The target was an AsnC/Lrp ligand binding domain-containing transcription regulator from the Asgard group, possibly a single domain of it, with the sequence: MITAFVSLSVAPGSDEDIVKKVINDSIVSEAWLTTGEFDVLLILVAHDAEQVNDYVSKNLRELEDVIRIVVTFGLESIRRVS

The starting binder was an antibody Fv of 233 residues: VH: EVQLVQSGAEVKKPGESLKISCKGSGYSITDYRMGWVRQMPGKGLEWMGIISPKYLYARYSPSFQGQVTISADKSITTAYLQWSSLKASDTAMYYCARAPVKHLGGALDLWGQGTLVTVSS VL: DIVMTQTPLSSPVTLGQPASISCRSSQSLVDDNGRSRLSWLQQRPGQPPRLLIYEASKRFSGVPDRFSGSGAGTDFTLKISRVEAEDVGVYYCMQPFQRYATFGGGTKVEIK

Predicted complex (target, then binder):
């Protein structure tokens, strides 16, 4: 399994519409409404990078309200040692 | 006929509440978001916020976050702009304007006639 | 947080002559499909605004062809090829690119 961080810039008033459209897709682990340059952060959990790219292309890039997409892949999870 | 019809002019005193309305008709209401724009006397346009027709969640510019409430009725035919406590600085013309969910790149393609709000002692 | 800067603030023109209005954004308005998401609005005296141009260069339905938009990225221009009396008013650029929209400060077009 791999983790991808998908940052979206979206049209005004569309962020919640987009999140509600995708939040129940099995690949989507979390969705965040964010401040800064991007408006929505999706955390995807997938078998491989091809699954992430297919999902983004098919389900996100086709949405008129999605202005920009940046996909960042997690290389390694590093957790605090307790 | 495709139109946005706003409620009539208001004369209020500081501290009073107010809710003004914008009713859309003649088009598929669910295909458009409804925005609100302020124009202070002799000044330019200020984008206040917008509401989605599907989930009725409003999004505000930072200058207006917490200052006003944007809402819509359950049928989404009428959007509202409301103040809990008006200030003299709220004196302005208020426009509603729709933005297509699809097409036009987020442009505001139809505007209401405006509602003049005057707040004075 | 996208700042829109319009110039000039006022543009007096002779009837029948061209007018040119500039709008600059603090960051690129180009989406992932290469479209610049910038609108131009006209507000005649005593009237609500109306849409003229969307996506930087596309004329909205019913807008006369003397109005044209150009530019990409951060620099945009609205041109009126031959100003008519009915073109008097204030012109605004608007970006609906991210989180919330912003307007330019406006450019007043007036005769003479």
């Amino acid at each position: 399994m791999i983790t991808a961080f998908v940052s979206l810039s979206v049209a005004p008033g569309s962020d919640e519409d987009i999140v509600k459209k995708v939040i129940n897709d099995s690949i989507v682990s979390e969705a965040w409404l964010t401040t800064g340059e991007f408006d929505v952060l999706l955390i995807l959990v997938a078998h491989d990078a091809e699954q992430v790219n297919d999902y983004v292309s098919k389900n996100l890039r086709e949405l008129e309200d999605v202005i920009r997409i940046v996909v960042t892949f997690g290389l390694e999870s590093i957790r605090r040692v307790s | 006929e495709v139109q946005l019809v706003q409620s009539g002019a208001e004369v209020k005193k500081p501290g009073e509440s107010l809710k003004i309305s914008c009713k859309g008709s003649g088009y598929s209401i669910t295909d458009y978001r409804m925005g609100w724009v302020r124009q202070m006397p002799g000044k330019g346009l200020e984008w206040m916020g917008i509401i989605s027709p599907k989930y009725l969640y409003a999004r505000y510019s930072p200058s207006f976050q917490g200052q006003v409430t944007i809402s819509a009725d359950k049928s989404i035919t009428t959007a509202y702009l409301q103040w809990s406590s008006l200030k003299a600085s709220d004196t302005a013309m208020y426009y509603c304007a729709r933005a297509p969910v699809k097409h036009l790149g987020g442009a505001l393609d139809l505007w209401g006639q405006g509602t003049l709000v005057t707040v004075s002692s | 947080d996208i700042v829109m800067t319009q110039t000039p603030l006022s543009s007096p023109v002779t009837l029948g002559q061209p007018a040119s209005i500039s709008c600059r954004s603090s960051q690129s308005l180009v989406d992932d499909n290469g479209r610049s998401r910038l609108s131009w609005l006209q507000q005649r005296p005593g009237q609500p605004p109306r849409l003229l141009i969307y996506e930087a260069s596309k004329r909205f339905s019913g807008v006369p062809d003397r109005f044209s938009g150009s530019g990409a990225g951060t620099d945009f221009t609205l041109k009126i090829s031959r100003v008519e009396a009915e073109d008097v008013g204030v012109y605004y650029c608007m970006q609906p690119f991210q989180r919330y929209a912003t307007f330019g400060g406006g450019t007043k077009v007036e005769i003479k």

The site centred on the target's Ala11–Gly13 loop. On one side lay a helix bearing Asp15, Glu16, Asp17 and Lys20; on another, the acidic loop residues Glu64 and Asp65 led into a strand carrying Ile67 and Arg68. Target Glu37 and Asp39 added further negative charge. Binder residues are labelled heavy or light, and are numbered sequentially along each chain rather than by an antibody scheme. Nothing was assayed, and all structures and effects on binding were predicted by a model. Each variant was compared with the parent sequence, the best design at that point.

Heavy Arg59→Thr, in CDR-H2, yielded a binder predicted to be tighter, and this became the parent sequence. The arginine had formed a salt bridge with target Asp15, which the shorter threonine replaced with a hydrogen bond. Light Arg99 also gained main-chain hydrogen bonds with target Val10 and Gly13, suggesting that the smaller residue let CDR-L3 settle against the target.

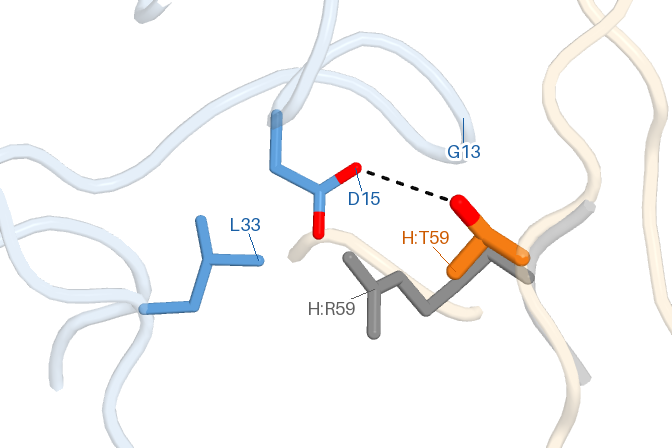
Heavy Arg59→Thr with target Gly13, Asp15 and Leu33, the old side chain in gray, the new in orange and the target in blue. The close-ups each come from a single predicted structure, whose polar contacts are dashed; the description keeps to bonds found in a majority of the models.

The predicted effect of heavy Gly106→Gln on affinity was strongly detrimental, and the mutation was set aside. This CDR-H3 glycine had no steady contact with the target, and the variant could not be placed with confidence, so contacts did not explain the loss.

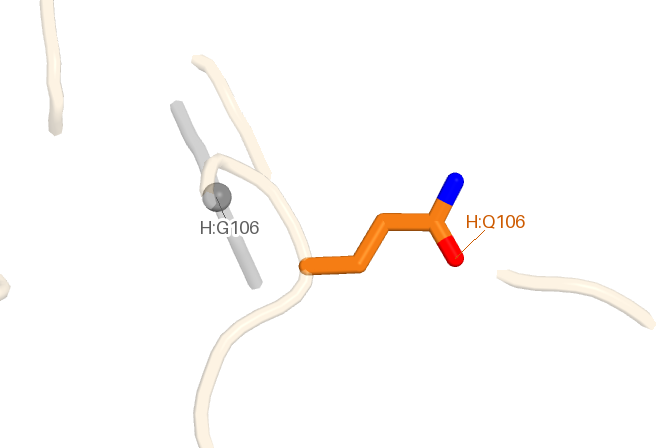
Heavy Gly106→Gln, with no target residue near enough to be drawn.

For heavy Ile50→Leu with heavy Tyr55→Ile, the model indicated greatly impaired binding, and neither was kept. In CDR-H2 of the parent, the isoleucine rested against target Pro12 and the tyrosine lay along target Asp17 and Lys20. No reliable complex emerged for the variant; altered branching, loss of the ring, or both may have spoiled the fit.

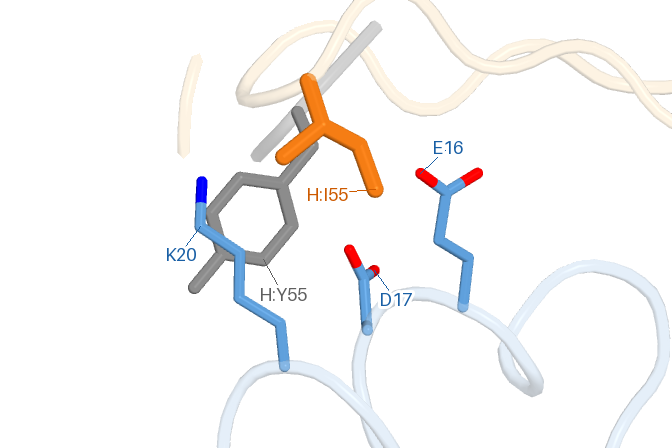
Heavy Tyr55→Ile beside target Glu16, Asp17 and Lys20.

Carrying heavy Ala99→Ser, the Fv was expected to bind much like the parent sequence, which was retained. Neither residue at this CDR-H3 position engaged the target consistently, and the added hydroxyl appeared to be tolerated.

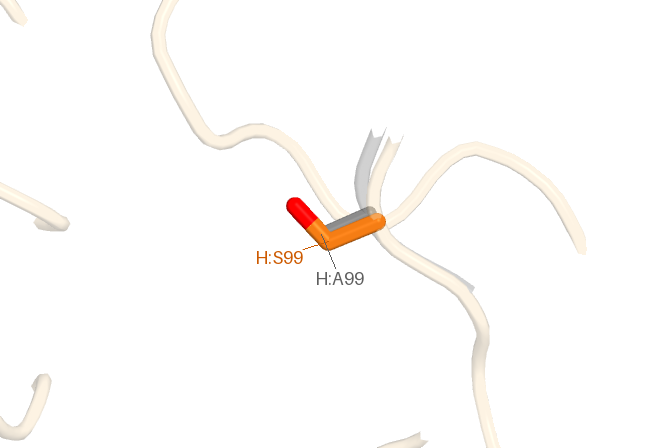
Heavy Ala99→Ser, with no target residue within drawing range.

Following light Arg37→Ala and light Arg99→Trp, the modelled complex showed severely impaired binding, and the pair was discarded. Light Arg37 had leaned on target Ile67, while light Arg99 had formed a salt bridge with target Asp15 and main-chain hydrogen bonds to target Val10, Gly13 and Asp39. The new arrangement was uncertain, but removing two positive charges plausibly ill suited so acidic a surface.

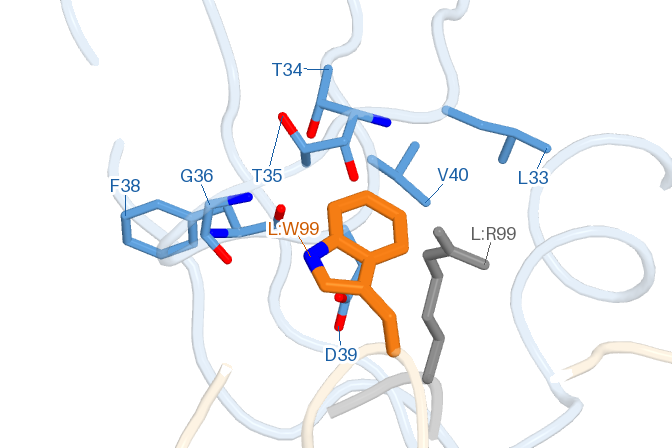
Light Arg99→Trp, overlaid on the parent's pose, near target Leu33, Thr34, Phe38 and Asp39.

Once heavy His103→Gly and light Tyr100→Leu were made, the binder was predicted to grip the target more tightly, and both were carried forward. The histidine had no persistent contact, whereas the glycine grazed target Glu64; the tyrosine had brushed target Pro12, whereas the leucine had no steady partner. Heavy Trp47 lost its packing against target Pro12, and light Arg99 its bond to target Gly13. These changes neither explained the gain nor showed which mutation supplied it.

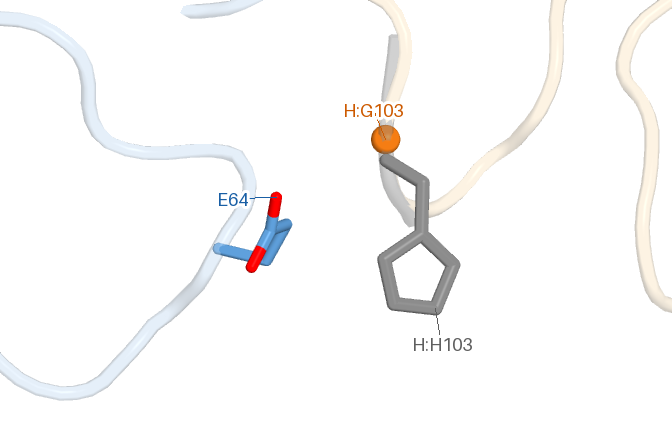
Heavy His103→Gly beside target Glu64.

Heavy Val101→Asn, applied to this new parent, yielded a far looser binder in the model and was rejected. The CDR-H3 valine had only skimmed target Glu64 and Asp65, yet the variant had no well-defined binding mode. A branched, nonpolar residue may have been needed more for the loop's shape than for direct contact.

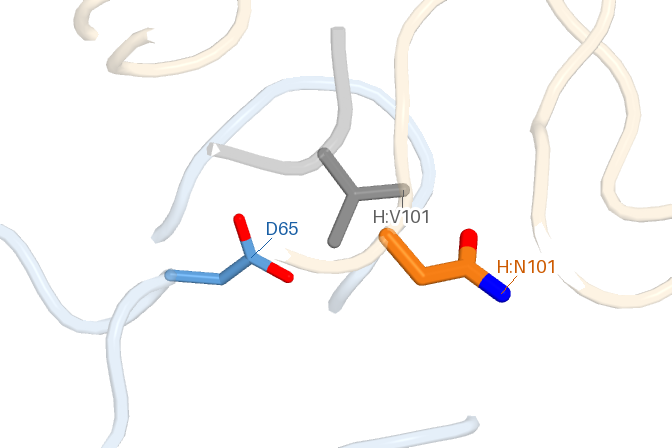
Heavy Val101→Asn beside target Asp65.

The computed effect on affinity of heavy Gly106→Gln, now made alongside the inherited heavy Gly103 and light Leu100, was again strongly detrimental, and the parent sequence stood. Unlike glycine, the glutamine packed against target Ala11 and hydrogen-bonded to target Asp65. Heavy Arg33 and light Arg37 gained bonds to the backbone of target Gly13 and Glu64, respectively. However, heavy Tyr57 lost its hold on target Lys20, and light Gln98 its bond to target Gly36. The new contacts may have come at the expense of the fit elsewhere.

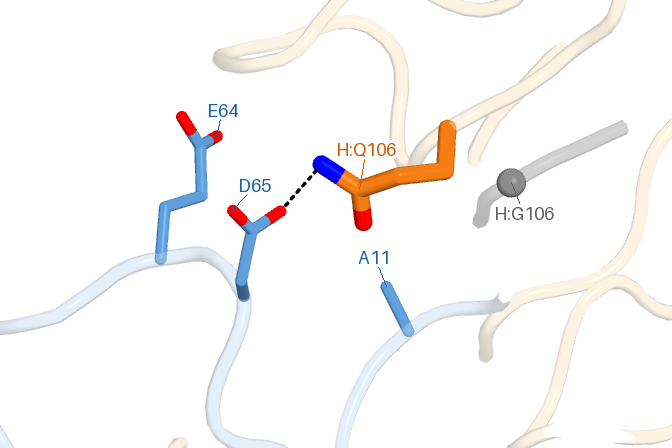
Heavy Gly106→Gln with target Ala11, Glu64 and Asp65.

For heavy Arg33→His, heavy Gly103→Arg and light Asp31→Ile together, the model returned much poorer binding, and none was retained. Heavy Arg33 had lain against target Gly13 and Ser14 while forming salt bridges with both Asp17 and Asp65, a role that a shorter, mostly neutral histidine would struggle to fill. Heavy Gly103 had been at the edge of target Glu64, and light Asp31 against target Ile67. With three changes and no dependable structure, the cause remained open.

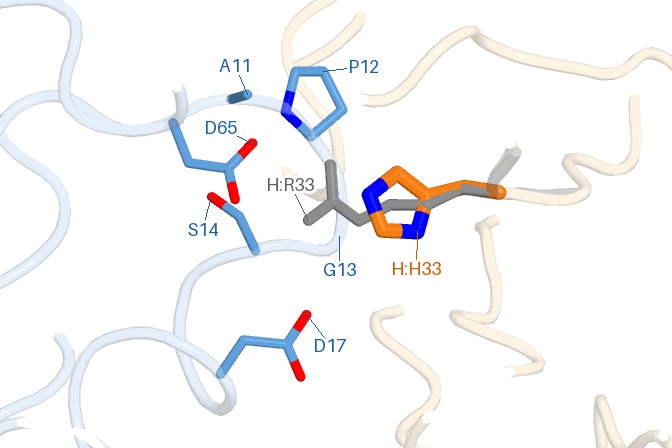
Heavy Arg33→His, overlaid on the parent's pose, with target Gly13, Ser14, Asp17 and Asp65.

With light Phe97→Ile in CDR-L3, the binder was predicted to bind worse than the parent sequence, so phenylalanine stayed. Isoleucine preserved the main-chain hydrogen bond to target Ser9 and the packing against target Ile67, but no longer reached target Arg68. Heavy Tyr57 also lost contact with target Lys20, and heavy Thr59 its bond to target Asp15. The broad ring probably covered this strand better than a compact aliphatic group.

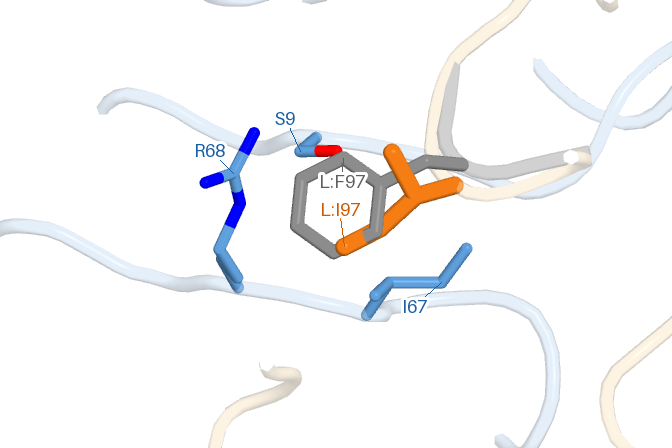
Light Phe97→Ile with target Ser9, Ile67 and Arg68.

After light Arg37→Ile, light Phe97→Glu and light Arg99→Tyr, the complex showed sharply impaired binding in the prediction, and the variant was dropped. The first two positions had covered target Ile67, and the third had engaged target Val10, Asp15 and Asp39. No trustworthy placement was found. Losing two arginines while adding a carboxylate was likely unfavourable against an acidic site.

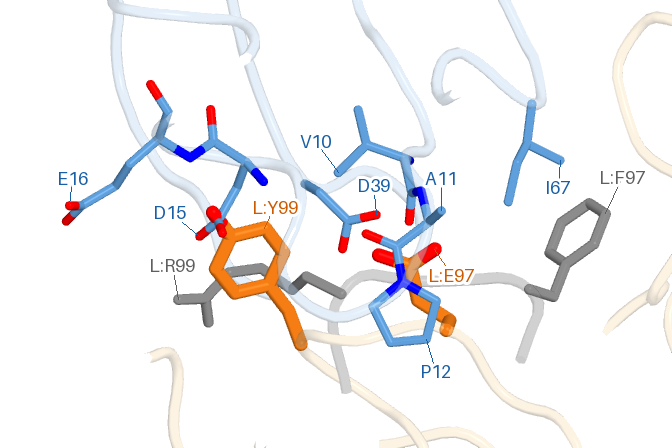
Light Arg99→Tyr and light Phe97→Glu, overlaid on the parent's pose, near target Val10, Asp15, Asp39 and Ile67.

With heavy Ala99→Ser, heavy Gly106→Gln and light Pro96→Asn in place, the binder was expected to hold the target more tightly, and all three entered the parent sequence. The serine still had no steady contact, the glutamine hydrogen-bonded to target Asp65, and the asparagine sat against target Pro12 as the proline had. Heavy Arg33 gained a bond to the backbone of target Gly13, and light Arg99 to that of target Thr34 and Asp39. Heavy Lys102 released target Glu64, and light Gln98 lost contacts with target Gly36 and Asp39. Since the glutamine alone had twice fared badly, one or both companion mutations presumably helped to accommodate it, perhaps by relaxing CDR-L3 through removal of the proline.

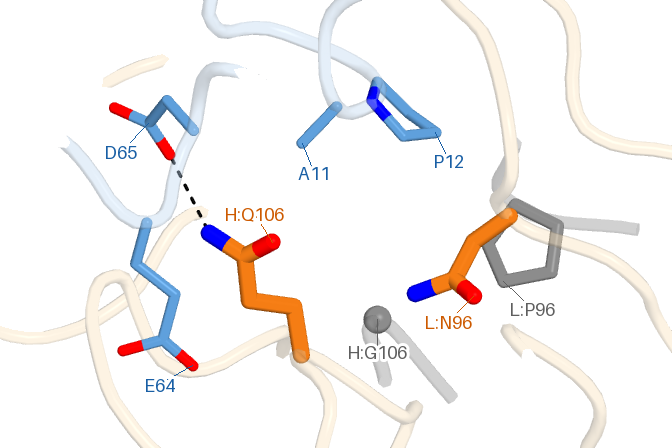
Light Pro96→Asn and heavy Gly106→Gln with target Ala11, Pro12, Glu64 and Asp65.

Heavy Thr59→Arg, heavy Gln106→Gly and light Gln98→Arg produced a binder computed to be far looser, which was not adopted. Heavy Arg59 formed salt bridges with target Asp15 and Glu16. Light Arg98 paired with target Asp39 and bonded to the backbone of target Gly36, Glu37 and Phe38, where glutamine had bonded only to Glu37. Against this, the bond from heavy position 106 to target Asp65 disappeared, as did the packing of heavy Ile50 on target Pro12 and the bonds from heavy Arg33 to target Gly13 and light Arg99 to target Thr34. Extra charge pairs apparently could not offset a disturbed centre.

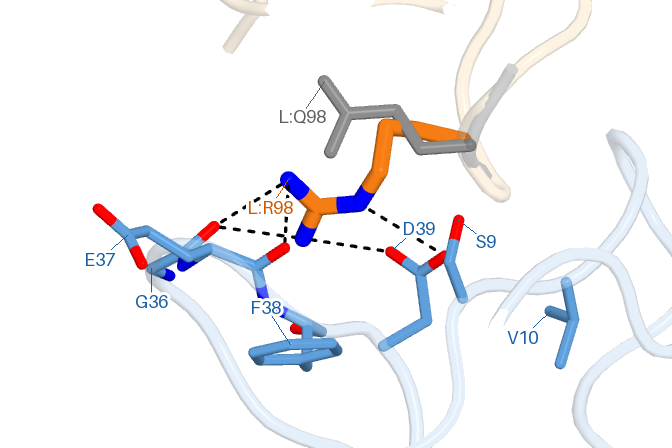
Light Gln98→Arg with target Gly36, Glu37, Phe38 and Asp39.

The expected effect of heavy Ser52→Met with heavy Tyr55→Phe on affinity was highly detrimental, and both were discarded. The serine had hydrogen-bonded to target Asp17, and the tyrosine had packed against target Asp17 and Lys20. Although the variant's position was unresolved, added bulk and the loss of two hydroxyls seemed a poor match for this charged helix.

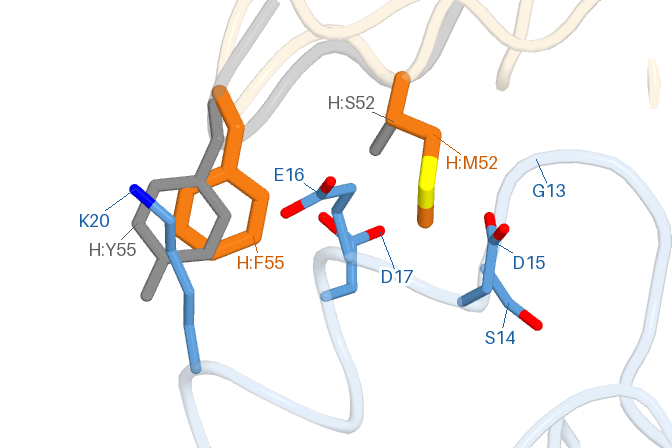
Heavy Tyr55→Phe and heavy Ser52→Met, overlaid on the parent's pose, near target Ser14, Glu16, Asp17 and Lys20.

For heavy Tyr55→Phe paired with light Arg37→Tyr, the model gave greatly weakened binding, leaving the parent sequence unchanged. The original residues had contacted the target's helix and its Ile67, respectively, and their replacements could not be located reliably. Every variant altering either position fared badly, but neither position was ever changed alone.

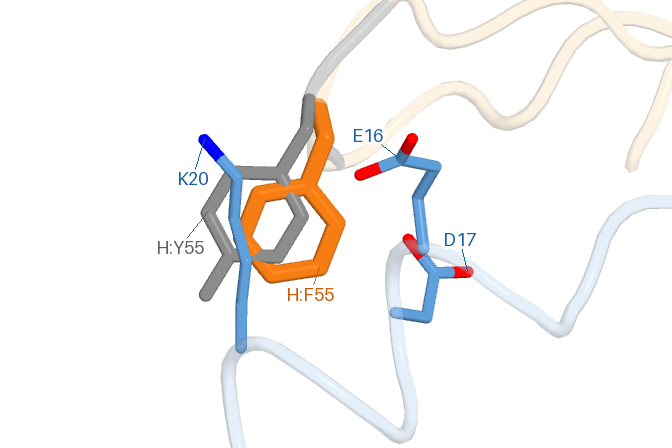
Heavy Tyr55→Phe, overlaid on the parent's pose, with target Glu16, Asp17 and Lys20.

Bearing light Arg99→Phe, the Fv was predicted to bind far worse than the parent sequence, and arginine was kept. It had formed salt bridges with target Asp15 and Asp39, bonded to the backbone of target Thr34 and Asp39, and paired its main chain with target Val10. Phenylalanine offered neither charge nor side-chain hydrogen bond donors, and gave no convincing complex. This single mutation suggested that losing the same arginine had also harmed the earlier tryptophan and tyrosine variants.

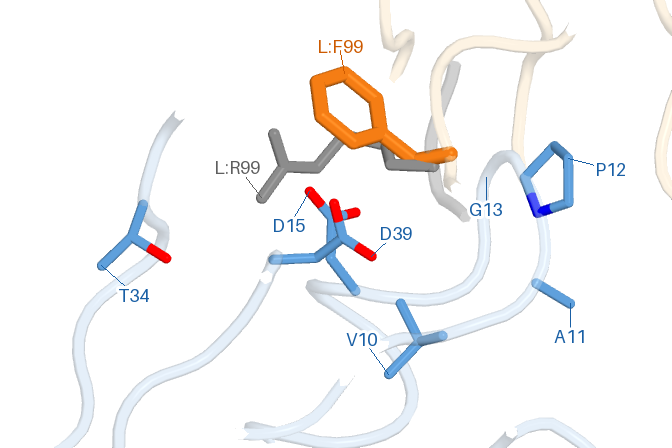
Light Arg99→Phe with target Val10, Asp15, Thr34 and Asp39.

Following heavy Arg33→Glu, heavy Ile50→Tyr and heavy Ser52→Lys, computed binding was severely impaired, and the variant was rejected. Its bound geometry was uncertain. Glutamate would probably repel target Asp17 and Asp65, the arginine's former partners, while tyrosine and lysine may have crowded the contacts with target Pro12 and Asp17.

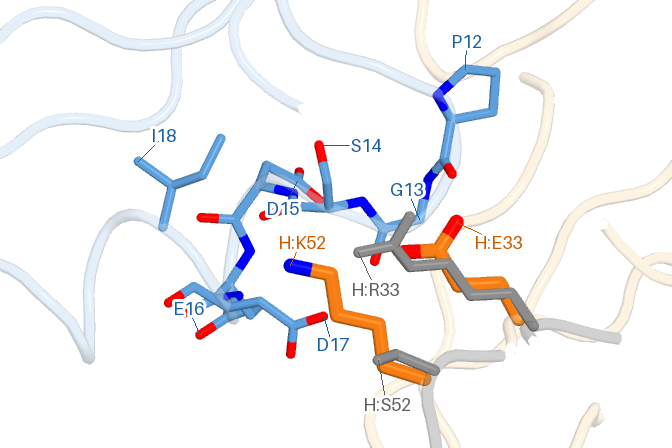
Heavy Arg33→Glu and heavy Ser52→Lys, overlaid on the parent's pose, near target Pro12, Gly13, Ser14 and Asp17.

Once heavy Tyr57→Pro was introduced, the modelled grip was much looser than the parent's, and the mutation was not kept. The tyrosine had packed against target Glu16 and Lys20 and hydrogen-bonded to the latter; proline made no lasting contact. Light Arg99 also lost packing against target Asp15 and its bonds to the backbone of target Thr34 and Asp39, suggesting that the disturbance spread beyond CDR-H2.

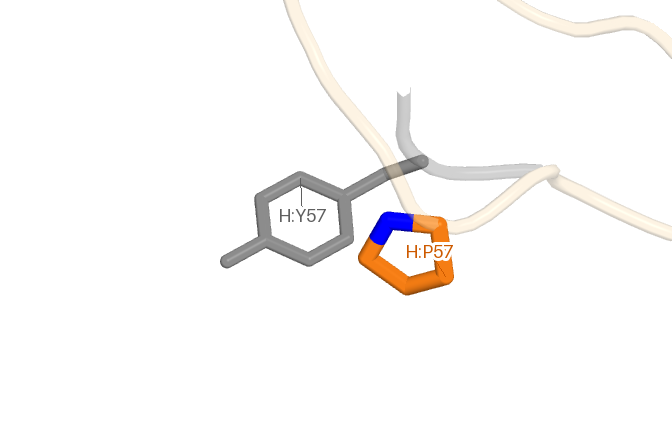
Heavy Tyr57→Pro, with the parent overlaid on the variant's pose and no target residue near enough to be drawn.

The best design overall thus combined heavy Arg59→Thr, Ala99→Ser, His103→Gly and Gly106→Gln with light Pro96→Asn and Tyr100→Leu. It was predicted to bind far better than the starting Fv, through a confidently modelled interface, and had the sequence: VH: EVQLVQSGAEVKKPGESLKISCKGSGYSITDYRMGWVRQMPGKGLEWMGIISPKYLYATYSPSFQGQVTISADKSITTAYLQWSSLKASDTAMYYCARSPVKGLGQALDLWGQGTLVTVSS VL: DIVMTQTPLSSPVTLGQPASISCRSSQSLVDDNGRSRLSWLQQRPGQPPRLLIYEASKRFSGVPDRFSGSGAGTDFTLKISRVEAEDVGVYYCMQNFQRLATFGGGTKVEIK

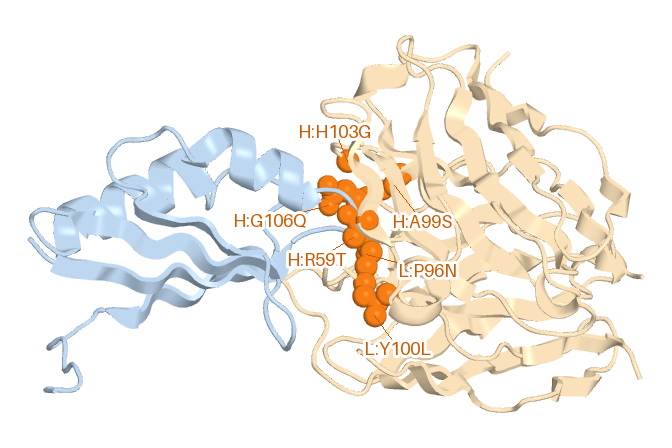
The whole final complex, with the target in pale blue, the binder in pale orange and side chains that differ from the start as orange spheres.

Taken together, the predictions favoured a binder with two well-placed arginines: heavy Arg33 between target Asp17 and Asp65, and light Arg99 between target Asp15 and Asp39. They favoured aromatic side chains at heavy 57, against the target's helix, and light 97, over target Ile67 and Arg68, with a small hydrogen-bonding threonine at heavy 59. Heavy Ile50 on target Pro12, heavy Ser52 and Tyr55 at target Asp17, and light Arg37 on target Ile67 also appeared worth preserving, although, like heavy Arg33, they were changed only in combination. Light Asp32, which engaged target Arg61 and the Ile67–Ile69 strand, went untested. Glutamine at heavy 106 was favoured only in the company of heavy Ser99 and light Asn96. The predictions argued against aromatics at light 99, proline at heavy 57 and asparagine at heavy 101, and against assuming that more salt bridges to this acidic surface would make up for a poorer fit around its central loop.